Q: The target is an RES family NAD+ phosphorylase from Gemmatimonadota.

Target sequence: MSKLKLWRVFPWDAQARAGAEFSPGFKPVGQGVGRFDIPELTPVWYFAESPAHAVAEVIQGLRNQSLEDADLVRFGRRLAIVPVTVTVGRGRHARRLPDLCDPAELASRSVRPDALATFDFAQTQAIARDLFDAGCLGFRWWSALGGDWHATILCDTRCKGVLSFGTPEALTVKSESVAEAAARLAIRIA

Starting minibinder: DREAFKAFIRLGNAVAREQEEKGKADPEGVDIALRIAKENRDYFRQLDESFQYYLITVRKLEELRR

Backbone model:
Amino acid sequence: MSKLKLWRVFPWDAQARAGAEFSPGFKPVGQGVGRFDIPELTPVWYFAESPAHAVAEVIQGLRNQSLEDADLVRFGRRLAIVPVTVTVGRGRHARRLPDLCDPAELASRSVRPDALATFDFAQTQAIARDLFDAGCLGFRWWSALGGDWHATILCDTRCKGVLSFGTPEALTVKSESVAEAAARLAIRIA
Amino acid sequence: DREAFKAFIRLGNAVAREQEEKGKADPEGVDIALRIAKENRDYFRQLDESFQYYLITVRKLEELRR
């Protein structure tokens, strides 16, 4: 068994029961609108390989603006970051997790890199559909925010016993991960 | 519009505060937040994982409108 340590930023209610809205293990059912959302297999998890990347994904809309502490609140819920351990099986029965950051993997699947990074989500969703129809747990890809940031995309219905959520930590403008993400995105912290 | 995202965040927080403090959010504030979301849907969609948190907020606003 291999274990991946990944990161998620989410609006957090510390009083929410496990699995409830605003808890770390809750993912709202997608409406088929996200880059790799598949309505028939939704929800789809989007996890980052670093804390700063996880934060960047949720503050990117503030590029060329300032970030104030109030901007780290969503509908009255403070954003928190949580470590996520993903247990990947081995052997002939383990679900696959292709690495689409690998050019050879893309070539073997006839996938152009720009077809993953496009804002034409019909294309990106078709690629995800092919992988999920093949029985994959998910896949790894890079982020549209930066080529050295990588994300892991997982089909929730295949994640029973696969995900372990750690302890959430509330994010403020003083958080190291927030400072690093803001610097990378040229967002001023006020 | 980039400023729309921050405005949407702040307006959503104001709506949530009114709901908590008064038991009912101002219907005009809810309508303005939903209009910003609708008018900027394509831009917000391009924000990837930020879009998922936007979807949660839109659903909450719609529940309050009903």

A: All structures and binding effects here are predictions, not measurements, and may be mistaken.

Q: Could E49F + I56L give the binder a tighter hold on the target?

A: Yes, a tighter predicted hold. On binder helix 3, E49 sits uncomfortably near the target's equally negative E57. Phenylalanine removes that repulsion and extends the packing from target Y46 to F47, E57 and A151, a plausible source of the gain. L56 keeps target F22 while trading P28 for E21. Neither mutation is tested alone, and both carry forward in the new parent, the best design so far.

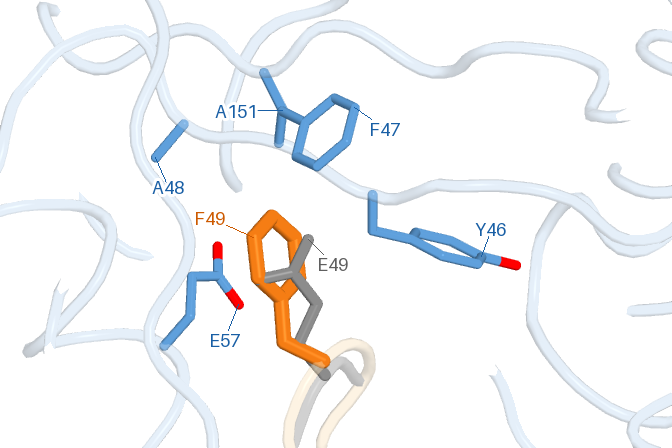
E49F beside target Y46, F47, E57 and A151, with the old side chain gray, the new one orange and target residues blue. Throughout, dashed lines are the polar contacts of just the one model drawn; a bond that most other predictions lack is treated as absent in the text.

Q: How does R2Y + L61F stack up against the parent?

A: Behind it in predicted binding. At the start of binder helix 1, Y2 gives up a backbone hydrogen bond to target Q65 and lies against G61, R63 and N64. F61 meets target F75 just as leucine does, so its bulk reaches nothing new.

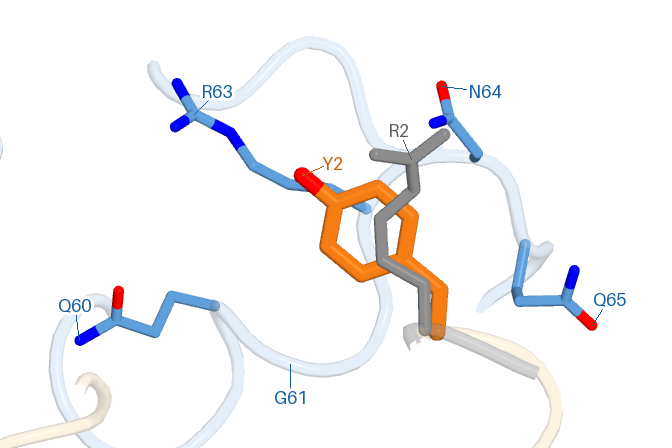
R2Y beside target G61, R63, N64 and Q65.

Q: Is Y43F + K60I bad news for binding?

A: Neither good nor bad, as modelled, so the parent stays. F43, on binder helix 2, settles against target G61, which tyrosine only grazes. I60 keeps target F75 but loses the salt bridge to E21. The changes may offset each other.

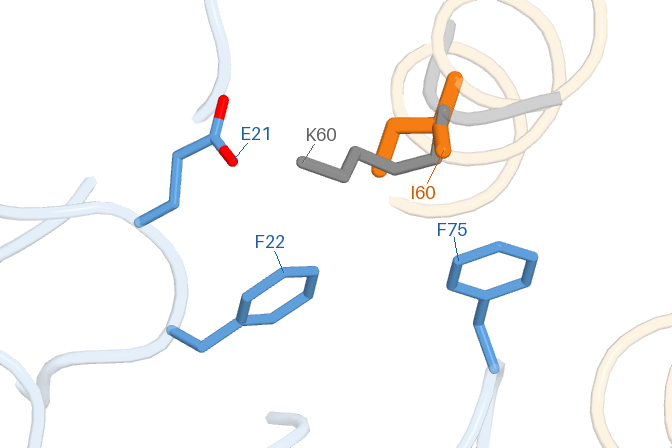
K60I beside target E21, F22 and F75.

Q: Could K6T + D48W tighten the hold?

A: No, the predicted hold is looser. Threonine bonds to target Q65 but seems too short for lysine's links to S66 and D71. In the binder loop before helix 3, W48 exchanges a salt bridge with target R35 for packing on F36, Y46, A151 and I153. Either loss could matter.

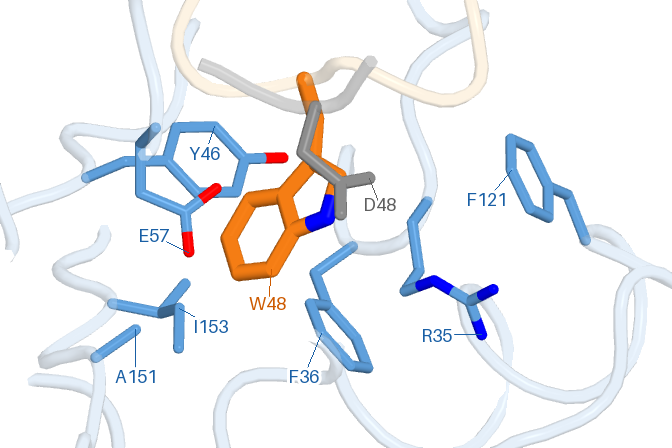
D48W beside target R35, F36, Y46, A151 and I153.

Q: How does D48W + R59I compare with the parent?

A: It falls behind in the predictions. W48 again finds aromatic neighbours at the price of the bridge to target R35, while I59 loses arginine's bridge to target E21 and finds no lasting partner. The extra packing apparently cannot replace two charge pairs.

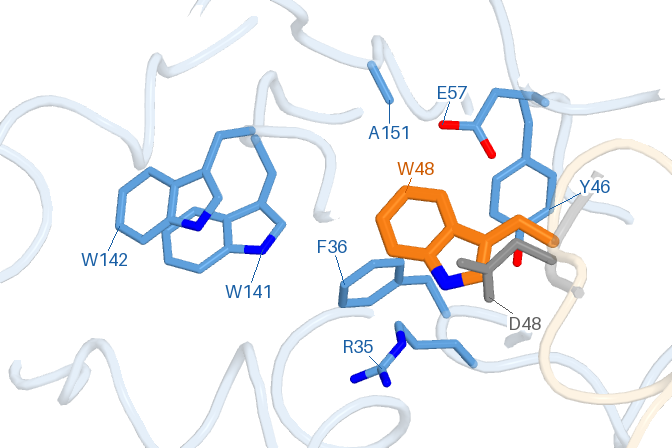
D48W beside target R35, F36, Y46 and A151.

Q: Does I9N + L55T hurt binding?

A: No, predicted binding is about the same, and the parent stands. N9 rests on target R74 as isoleucine does, while T55 merely brushes target Q31, where leucine packs. Neither position seems to need a large hydrophobic side chain.

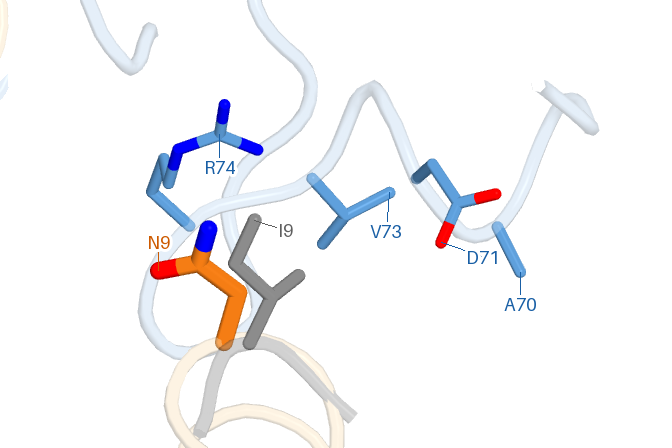
I9N beside target D71, V73 and R74.

Q: Could A16V + D48Y give a firmer grip?

A: No, the modelled grip is far looser. Y48 lies on target Y46 without the R35 bridge, and binder L47, S50 and Y53 lose hydrogen bonds to the target. V16 adds target G76 to alanine's contact with F75 and might crowd that spot, but the two effects cannot be separated.

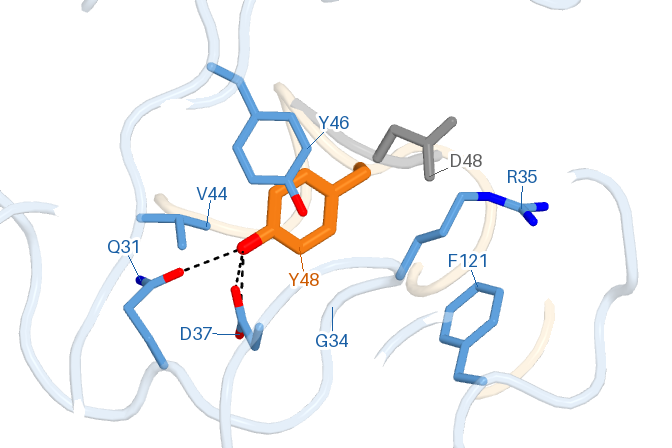
D48Y beside target R35, D37 and Y46.

Q: Where does R10K + L55D stand against the parent?

A: Roughly level in predicted binding, so it is not kept. K10 loses arginine's salt bridges to target E68 and D71, though binder K6 picks up E68, perhaps compensating. D55 only skims the target loop from V29 to V33.

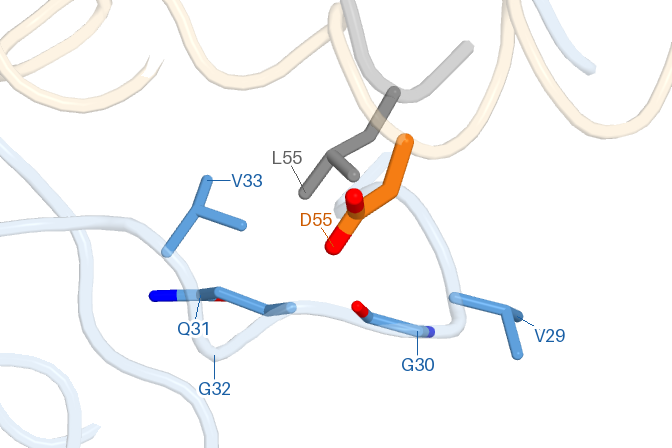
L55D beside target V29, G30, Q31, G32 and V33.

Q: Is R10M + Y43S bad news for binding?

A: Yes, the predictions say so. M10 forfeits the bridges to target E68 and D71, and S43 loses a faint touch on target G61. The previous candidate sheds the same bridges without harm, so these contacts do not fully explain the drop.

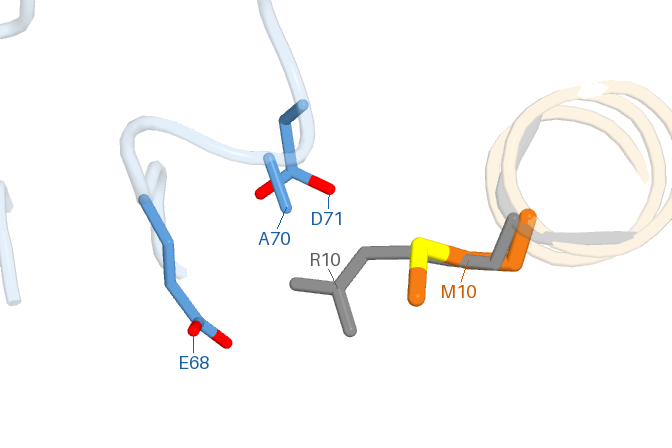
R10M beside target E68, A70 and D71.

Q: Could Q46R + K60L strengthen the hold?

A: No, the computed hold stays similar, and the parent remains. R46 lies on target F119 as glutamine does. L60 loses the bridge to target E21 but packs on F22 and F75, suggesting that a hydrophobic side chain can serve here too.

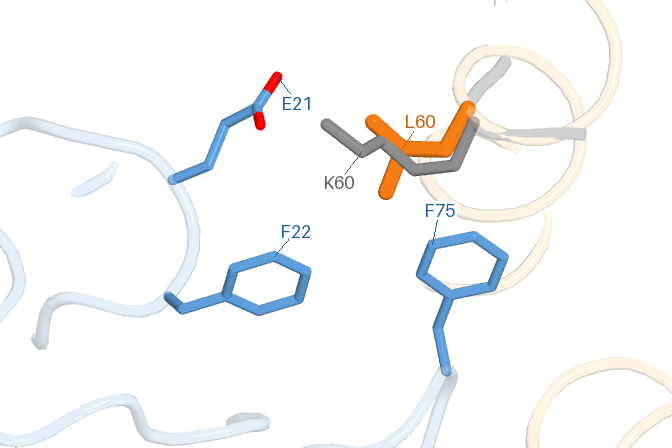
K60L beside target E21, F22 and F75.

Q: How does K6R + L56Y measure up?

A: Behind the parent, as predicted. R6 preserves lysine's bonds to target S66 and D71. The larger Y56 reaches target F26 and P28 and hydrogen-bonds to E21, while binder R59 loses its bridge to E21. That rearrangement may be the cost.

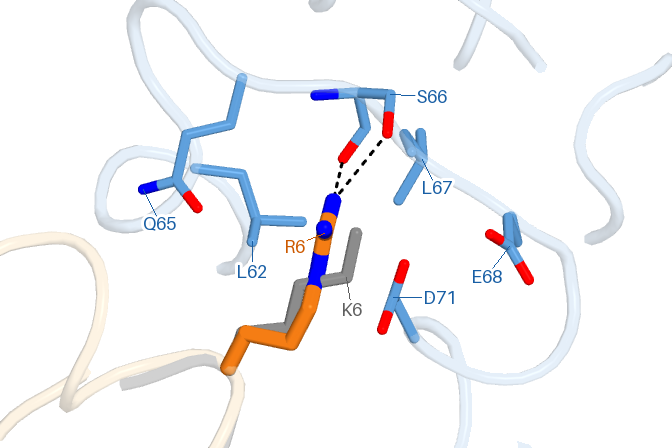
K6R beside target L62, S66 and D71.

Q: Does F5M + N13F harm binding?

A: Yes, the predicted loss is large. On binder helix 1, N13 hydrogen-bonds to the target backbone at A70, V73, F75 and G76. Phenylalanine packs there but has no amide to make those bonds, the likeliest cause. M5 also loses target L62 and may share the blame.

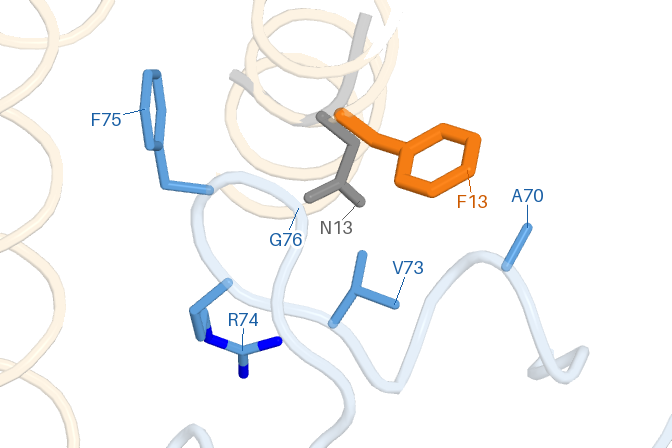
N13F beside target A70, V73, F75 and G76.

Q: Could K6R + Y53I give a tighter hold?

A: Yes, a tighter one in the model, and this becomes the parent. R6 retains the bonds to target S66 and D71. On binder helix 3, I53 gives up tyrosine's hydrogen bond to the target V9 backbone and its packing on F10, keeping P11 and gaining V58 and R74. A compact hydrophobic side chain may fit better here. K6R also appears in a losing candidate, which points toward Y53I without isolating it.

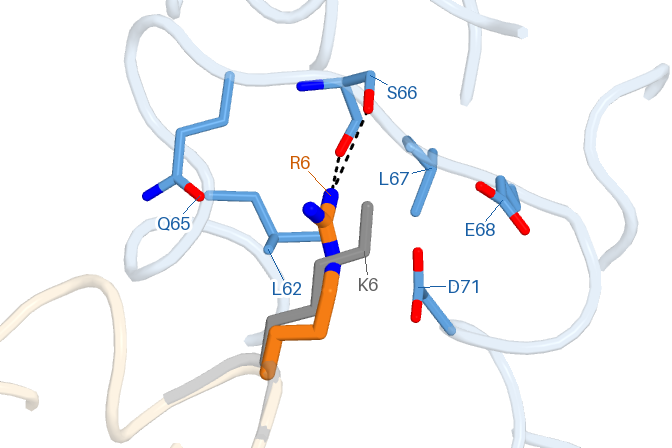
K6R beside target L62, S66 and D71.

Q: How does I32E + Q46R fare against the new parent?

A: About level in predicted binding, so neither mutation is kept. Position 32, on binder helix 2, stays clear of the target either way, and R46 again simply takes glutamine's place on target F119.

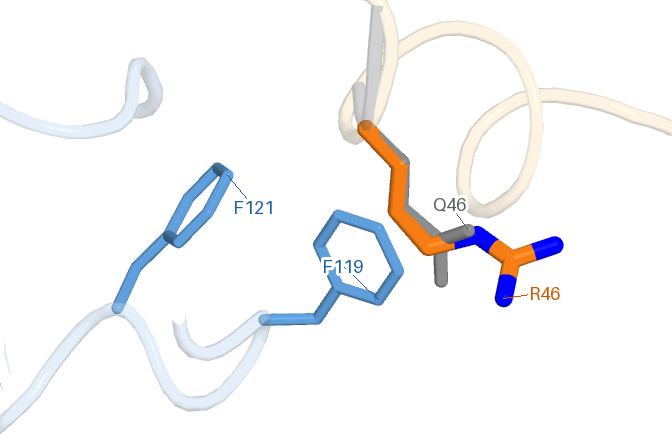
Q46R beside target F119 and F121.

Q: Is D48Y + K60Y bad news for binding?

A: Yes, it is predicted to be far worse, and the binder has no reliable placement, so its new contacts are unknown. The mutations remove the side chains that pair with target R35 and E21. Every candidate with an aromatic residue at binder position 48 falls behind, though always alongside another mutation.

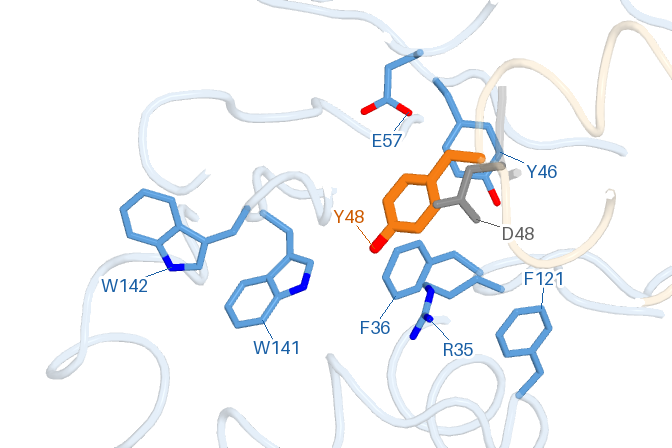
D48Y beside target R35, Y46 and E57.

Q: Which design is best overall?

A: The one carrying K6R + E49F + Y53I + I56L. It has a confidently modelled interface and is predicted to bind far better than the start.

Final sequence: DREAFRAFIRLGNAVAREQEEKGKADPEGVDIALRIAKENRDYFRQLDFSFQIYLLTVRKLEELRR

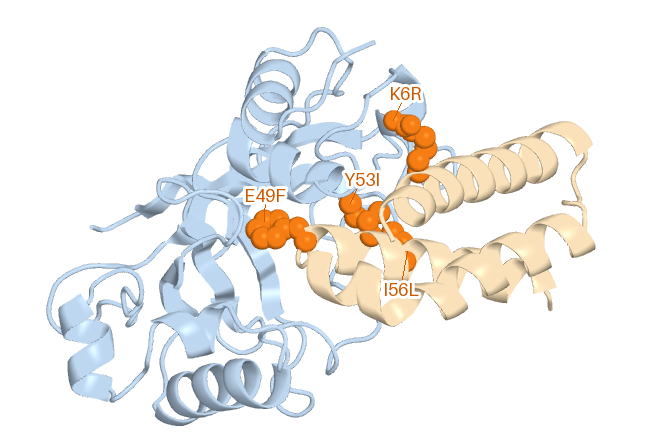
The final complex, with the target pale blue, the binder pale orange and the side chains that differ from the start as orange spheres.

Q: What does this target want from a binder?

A: The predictions favor hydrophobic packing from binder helix 3: phenylalanine at 49 against target Y46 and F47, isoleucine at 53 against P11 and V58, and leucine at 56 against F22. Binder A16, T57, K60, L61 and L64 surround target F75.

On helix 1, they favor phenylalanine at 5, a long positive side chain at 6 for target S66 and D71, a positive one at 10, and asparagine at 13 for the target backbone. In the loop, they favor keeping binder D48 paired with target R35. Binder positions 9, 32, 46 and 55 look tolerant.

With the caveat that all mutations come in pairs, the predictions argue against a negative charge at binder position 49, a short side chain at 6, aromatic rings at 13 or 48, and tyrosine at 56. Added packing often fails to repay the polar bonds it displaces.